Substitutions in an antibody Fv modelled against a bacterial dodecin domain-containing protein

The target is a bacterial dodecin domain-containing protein, with the sequence: MTLLKSIEVVAESDQSWEDAARRGIRIASQTIRNIRSMSVTDFEAVVDGDEIRLFRVHAKIAFAREPMDDGVAR

The starting Fv, numbered sequentially along each chain, is: VH: EVQLVESGGGVVQPGGSLRLSCAVSGFTISSYFMHWVRQAPGKGLDWVSLIYGGGGLTYYADSVKGRFTISRDSSKNSLYLQMNSLRTEDTALYYCAKDNTYSAYVTINTGLIWGQGTMVTVSS VL: DIQMTQSPSSLSASVGDRVTITCRASQSISSNLNWYQQKPGKAPKLLIYVADILESGVPSRFSGSGSGTDFTLTISSLQPEDFATYYCQQYSQLPLTFGPGTKVDIK

All structures and binding effects described here, however plausible, are computed and have not been measured.

Against the starting design, heavy-chain Y59D is predicted to leave the Fv a poorer binder. Y59, in CDR-H2, only grazes target R56, and the aspartate variant cannot be placed reliably on the target. An acid might seem a natural partner for the arginine, so the result suggests that the aromatic ring has a role this slight contact does not reveal.

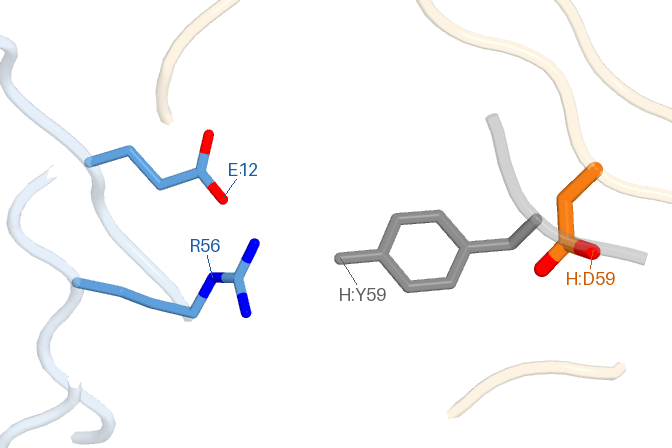
Heavy-chain Y59D is shown with the old side chain in gray, the new one in orange, and target E12 and R56 in blue. The close-ups each come from a single predicted structure, whose polar contacts are dashed; only those that persist from model to model count as bonds in the text.

Grafting heavy-chain S103I onto the current lead, still the starting design, loosens its predicted grip on the target. S103, in CDR-H3, rests against I27 of the target helix, whereas the variant has no dependable binding mode. Isoleucine offers more nonpolar surface, but its branched side chain may need more room than this site provides.

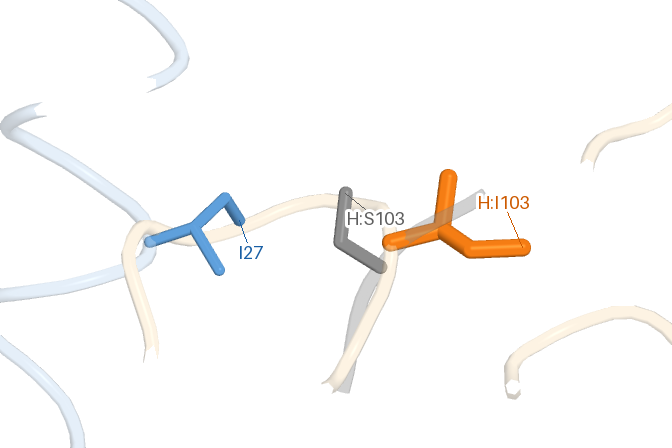
Heavy-chain S103I is overlaid on the earlier design's pose, beside target I27.

What heavy-chain V106S produces is weaker predicted binding. V106, in CDR-H3, nestles between target A11 on a strand and R23, G24 and I27 on the helix. With serine, the complex is too uncertain for contacts to be assigned. A smaller, polar side chain is probably a poor filler for this largely nonpolar recess.

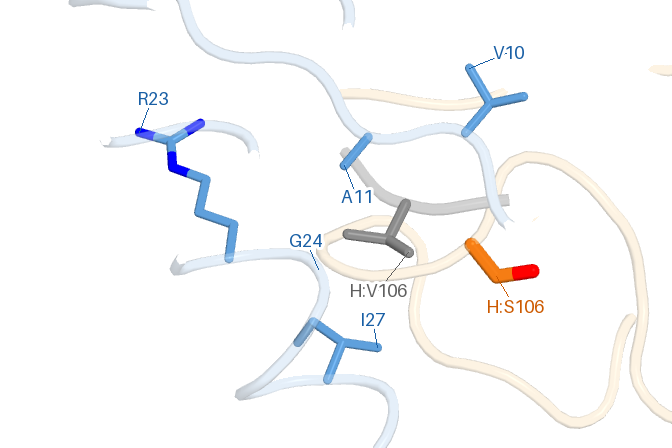
Heavy-chain V106S is set on the earlier design's pose, among target V10, A11, R23, G24 and I27.

The heavy-chain S103F design behaves in the model as a compromised binder. The serine's contact with target I27 gives way to a complex with no well-defined arrangement. Since isoleucine and phenylalanine both fare worse than serine, the position appears to favor a small or polar residue despite its hydrophobic neighbor.

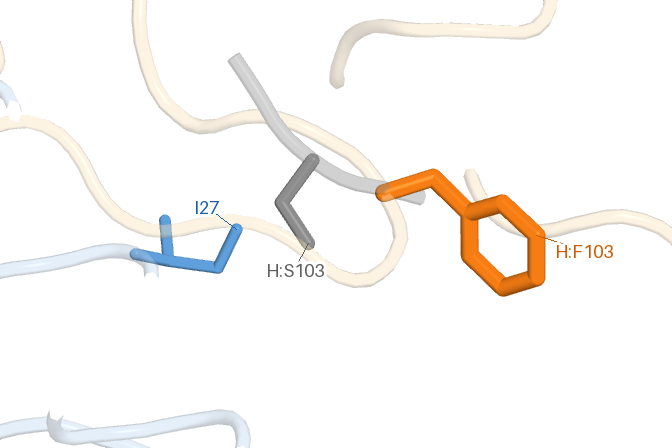
Heavy-chain S103F is superimposed on the earlier design's pose, with target I27.

Relative to the current lead, heavy-chain Y105L is expected to give a poorer binder. Y105, in CDR-H3, forms a main-chain hydrogen bond with target E12 and lies against target R23, while the leucine variant's placement is uncertain. Leucine could make the same backbone bond, so the loss may trace to the flat ring, which suits an arginine neighbor and could help shape the loop.

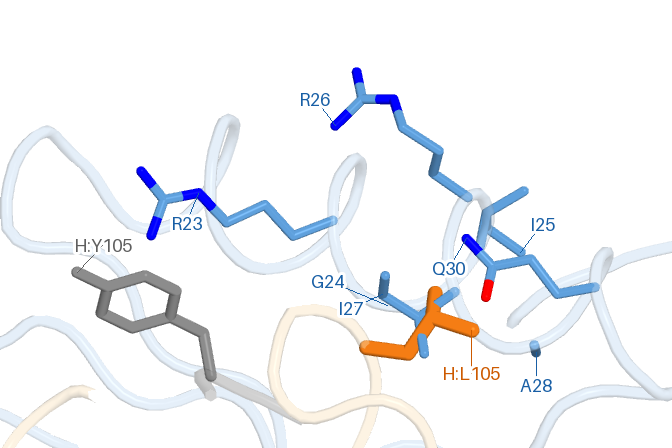
Heavy-chain Y105L is placed on the earlier design's pose, alongside target R23 through A28 and Q30.

Introducing heavy-chain L57R greatly improves the modelled grip on the target. L57, in CDR-H2, makes only glancing contact with target E12 and R56. The new arginine sits near target R56, a normally unfavorable pairing of like charges, and light-chain V50 gains contact with target I7. These changes do not explain so large a gain, although the nearby acidic E12 may offset the repulsion. This design becomes the current lead.

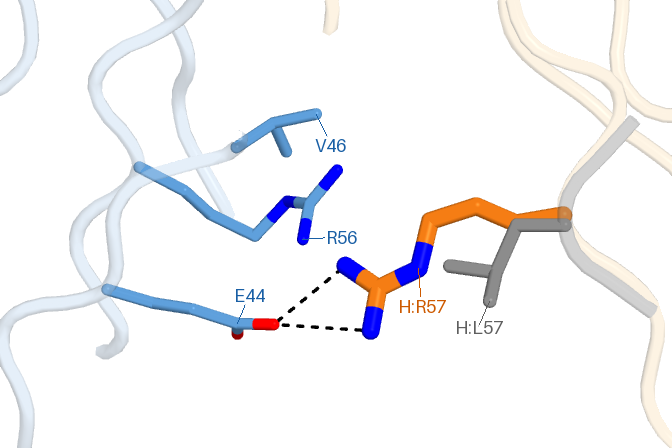
Heavy-chain L57R is shown with the old binder laid onto the new pose, near target E44, V46 and R56.

Light-chain S92D produces much weaker predicted binding. S92, in CDR-L3, hydrogen-bonds to target E8, and no trustworthy complex emerges once it is replaced. Aspartate probably costs the glutamate a hydrogen-bond donor while confronting it with a second negative charge.

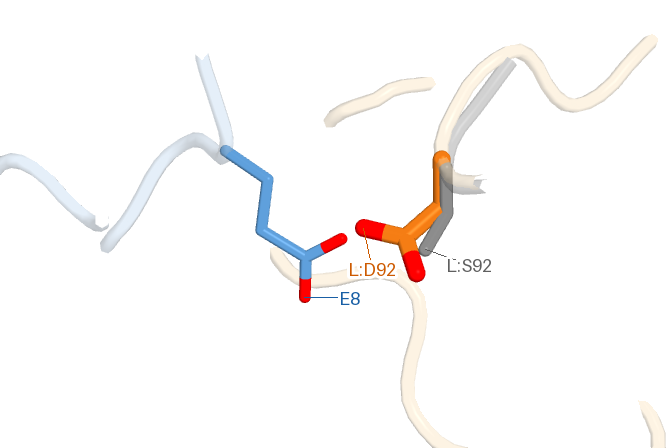
Light-chain S92D is overlaid on the earlier design's pose, next to target E8.

The light-chain Y91W design is computed to behave as an improved binder. Y91, in CDR-L3, scarcely reaches target I7, whereas tryptophan settles against it. Heavy-chain I108 also gains contact with I7, and light-chain V50 loses it. The larger ring plausibly covers this hydrophobic strand residue more fully. Y91W is carried forward with heavy-chain L57R in the current lead.

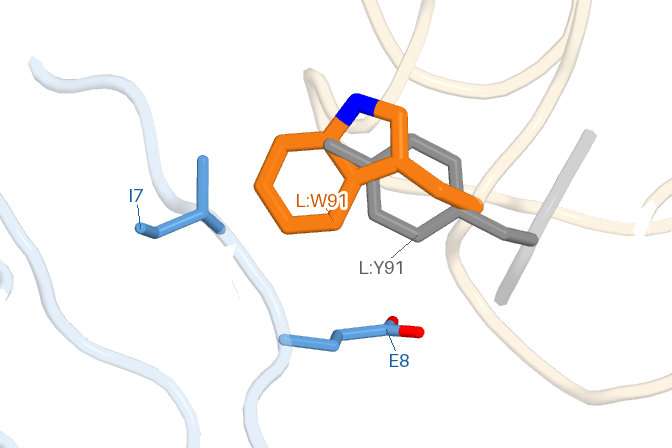
Light-chain Y91W is shown with target I7 and E8.

Against the current lead, heavy-chain T110K is predicted to leave binding essentially unchanged. Threonine and lysine at this CDR-H3 position both lean on T31 of the target helix, and light-chain Y49 gains contact with the same residue. The added charge finds no acidic partner, which may be why it brings no benefit. T110 is retained.

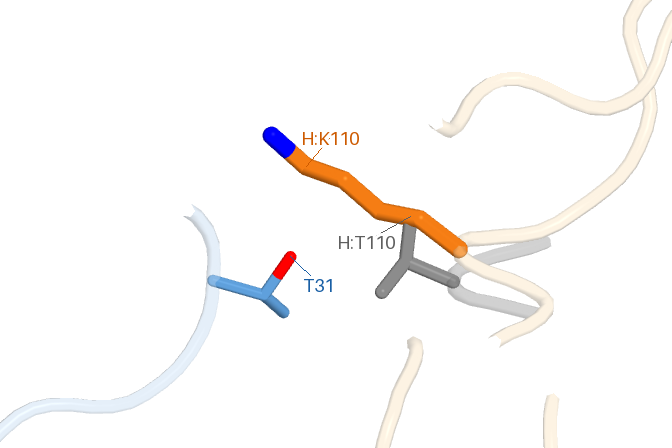
Heavy-chain T110K appears beside target T31.

Placing light-chain N32L in the current lead sharply loosens its predicted grip. N32, in CDR-L1, fits against target I7 and E8 and hydrogen-bonds to the E8 backbone, but the leucine variant lacks a credible docked position. Leucine is similar in size and has no amide, which points to the hydrogen bond with the target strand as the likely loss.

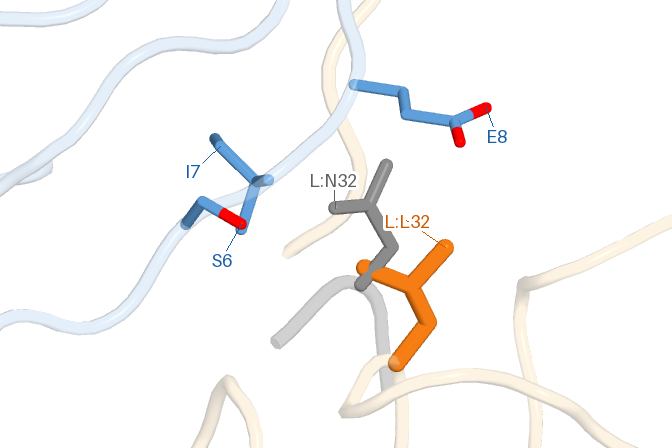
Light-chain N32L is drawn with target S6, I7 and E8.

What heavy-chain Y52R produces in the model is largely unaltered binding. Y52, in CDR-H2, lies against target E12 and hydrogen-bonds to it, and arginine replaces these interactions with a salt bridge. The two ways of engaging the glutamate seem about equivalent, perhaps because pairing charges carries a desolvation cost. The substitution is not kept.

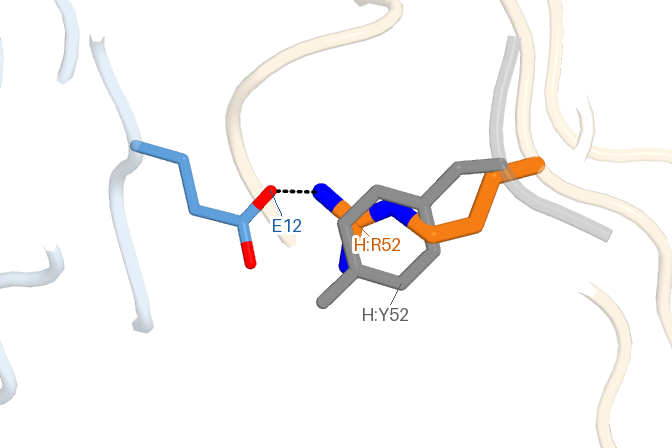
Heavy-chain Y52R is shown next to target E12.

The light-chain V50I design is predicted to behave much like the current lead. In the lead, V50 of CDR-L2 only skims target I7 and F63, while the longer isoleucine meets target I32. One modest nonpolar contact appears to stand in for another, and valine stays.

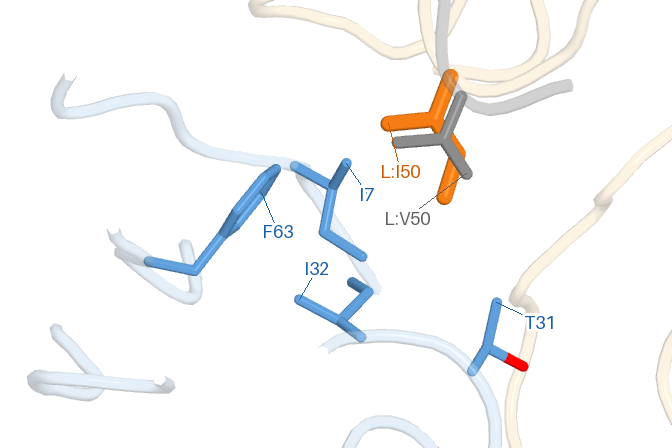
Light-chain V50I appears among target I7, T31, I32 and F63.

Compared with the current lead, heavy-chain T107I is expected to leave the Fv about as good a binder. T107, in CDR-H3, pairs main chain to main chain with target V10, rests against it, and hydrogen-bonds to its backbone through the hydroxyl. Isoleucine keeps all but the hydroxyl bond, which therefore seems dispensable. Elsewhere, light-chain Y49 gains contact with target T31, and heavy-chain I108 loses contact with target I7. The lead is unchanged.

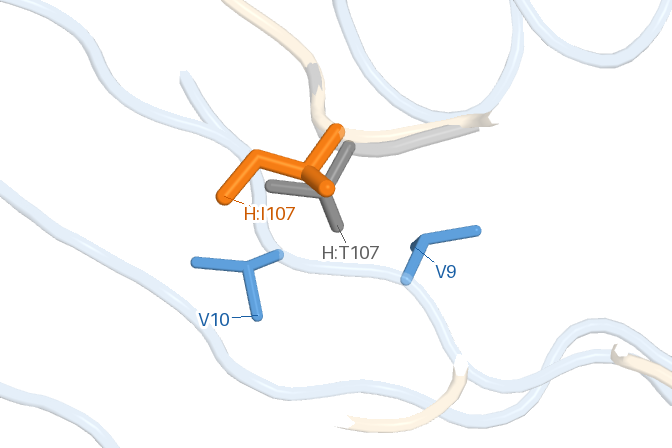
Heavy-chain T107I is drawn beside target V9 and V10.

Grafting heavy-chain T107F onto the current lead improves its computed grip on the target. Phenylalanine preserves the main-chain bond with target V10 but gives up threonine's hydroxyl bond and close packing there, so the contacts do not account for the gain. An effect of the ring on the loop's conformation is one possibility. T107F joins heavy-chain L57R and light-chain Y91W in the current lead.

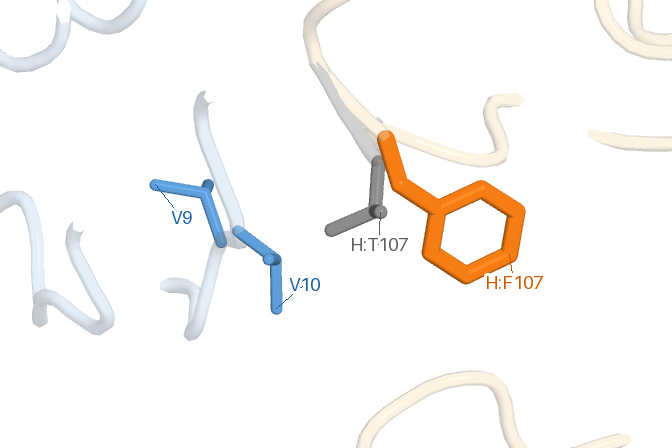
Heavy-chain T107F is shown with target V9 and V10.

Light-chain N32W yields far weaker predicted binding. Asparagine's close fit against target I7 and E8, with its bond to the E8 backbone, is replaced by a poorly determined complex. Tryptophan can donate a hydrogen bond, but with very different bulk and geometry. Taken with the leucine result, this suggests that the site needs a compact polar group.

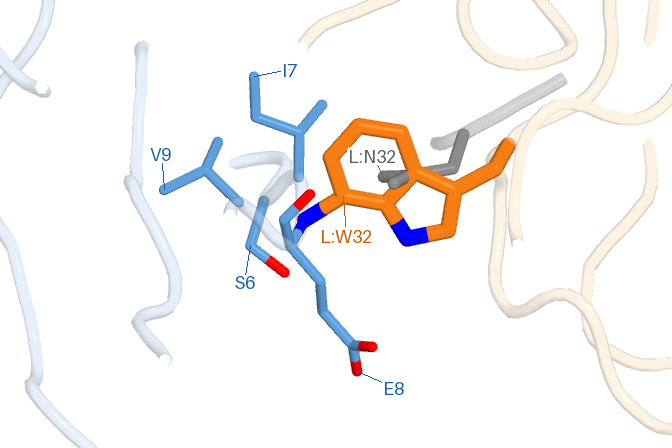
Light-chain N32W appears alongside target S6, I7, E8 and V9.

The heavy-chain V106W design behaves in the model as a severely compromised binder. Tryptophan keeps valine's contacts with target A11, G24 and I27, loses R23, and extends to target V9, V10, M38 and I61. Heavy-chain I108 parts from target I27, while the backbone of light-chain G66 gains a hydrogen bond to target K5. The bulky ring probably wedges between helix and sheet, so its wider reach may reflect crowding more than fit.

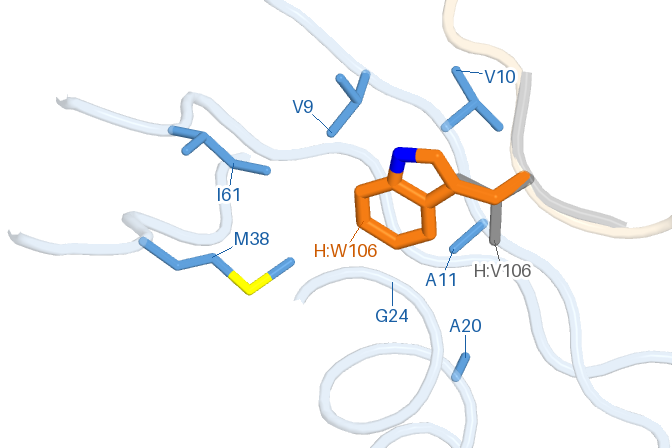
Heavy-chain V106W is drawn among target V9, V10, A11, A20, G24, M38 and I61.

Against the current lead, heavy-chain V106D is predicted to give a much poorer binder. Aspartate still touches target A11 and I27 but no longer R23 or G24. It hydrogen-bonds to the backbone of target E12, and heavy-chain Y105 loses its own main-chain bond to that residue. Burying a charge and disturbing the backbone pairing are both likely costs. With serine, tryptophan and aspartate all disfavored, the recess appears to select for both size and nonpolar character.

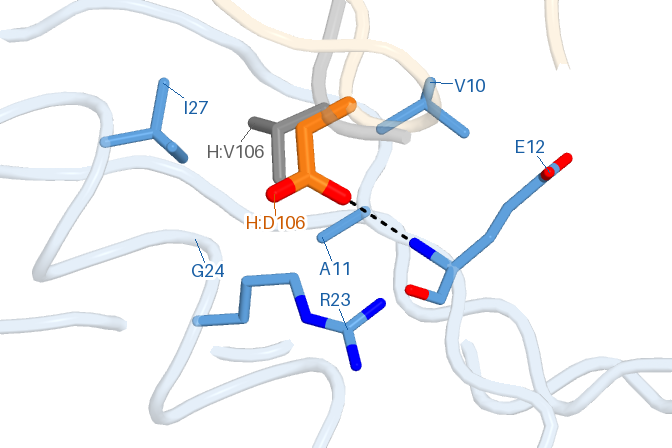
Heavy-chain V106D is shown amid target V10, A11, E12, R23, G24 and I27.

Adding light-chain Y49T to the current lead leaves its predicted grip about the same. The framework residue Y49 lies against target T31, which the shorter threonine only brushes. This contact seems to contribute little, and the substitution is not carried forward.

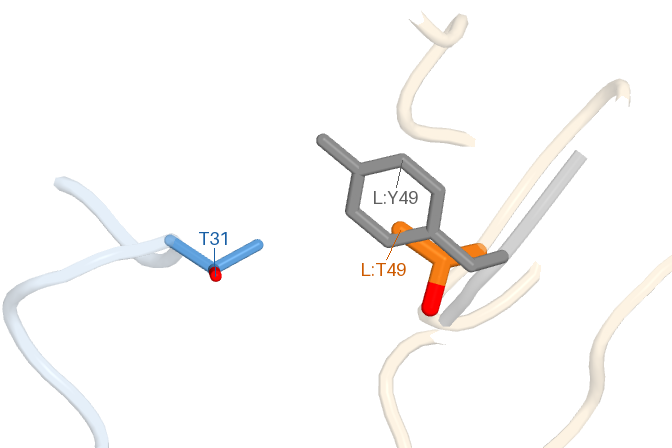
Light-chain Y49T is drawn next to target T31.

The best design overall combines heavy-chain L57R and T107F with light-chain Y91W. It is predicted to bind far better than the starting design, and its interface is modelled with confidence. Its sequence is: VH: EVQLVESGGGVVQPGGSLRLSCAVSGFTISSYFMHWVRQAPGKGLDWVSLIYGGGGRTYYADSVKGRFTISRDSSKNSLYLQMNSLRTEDTALYYCAKDNTYSAYVFINTGLIWGQGTMVTVSS VL: DIQMTQSPSSLSASVGDRVTITCRASQSISSNLNWYQQKPGKAPKLLIYVADILESGVPSRFSGSGSGTDFTLTISSLQPEDFATYYCQQWSQLPLTFGPGTKVDIK

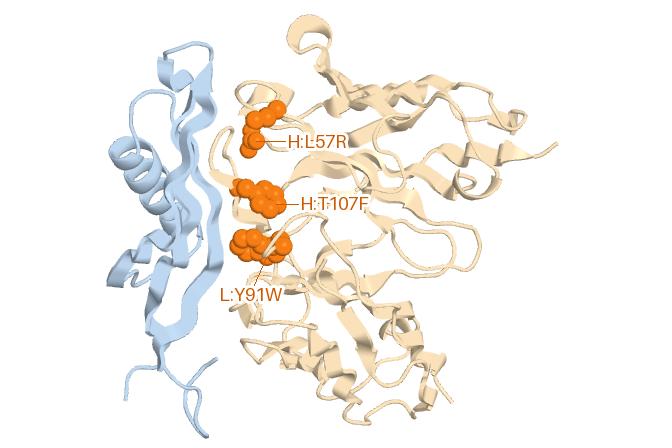
The whole final complex is shown with the target in pale blue, the binder in pale orange, and the side chains that differ from the start as orange spheres.

The predictions favor a binder that pairs with the backbone of the target strand from S6 to E12 and covers the nonpolar surface between that strand and the helix. In the heavy chain, Y105 and F107 make main-chain bonds to target E12 and V10, respectively, while V106 fills the recess and I108 lies against target V9, I27 and A28. Position 106 does best with a compact hydrophobic side chain, and 103 with the small serine. Aromatic residues are preferred among those tried at 105 and 107, although the final contacts do not show why.

In the light chain, the predictions favor small hydrogen-bonding residues around target E8, namely N32 and S92, and a large aromatic at 91 against target I7. Light-chain S30 and S31 add hydrogen bonds to target E8 and S6, and light-chain D52 forms salt bridges with target K5 and R65, though these positions are untested. Arginine is favored at heavy-chain 57, where in the final model it forms a salt bridge with target E12 despite the nearby target R56. Heavy-chain 52 and 110 and light-chain 49 and 50 each tolerate the one alternative tried.

The changes predicted to be most harmful are bulk or negative charge at heavy-chain 106, a hydrophobic replacement for light-chain N32, and an acid at light-chain 92 facing target E8. Serine at heavy-chain 106, large hydrophobic residues at heavy-chain 103, leucine at heavy-chain 105 and aspartate at heavy-chain 59 are also best avoided.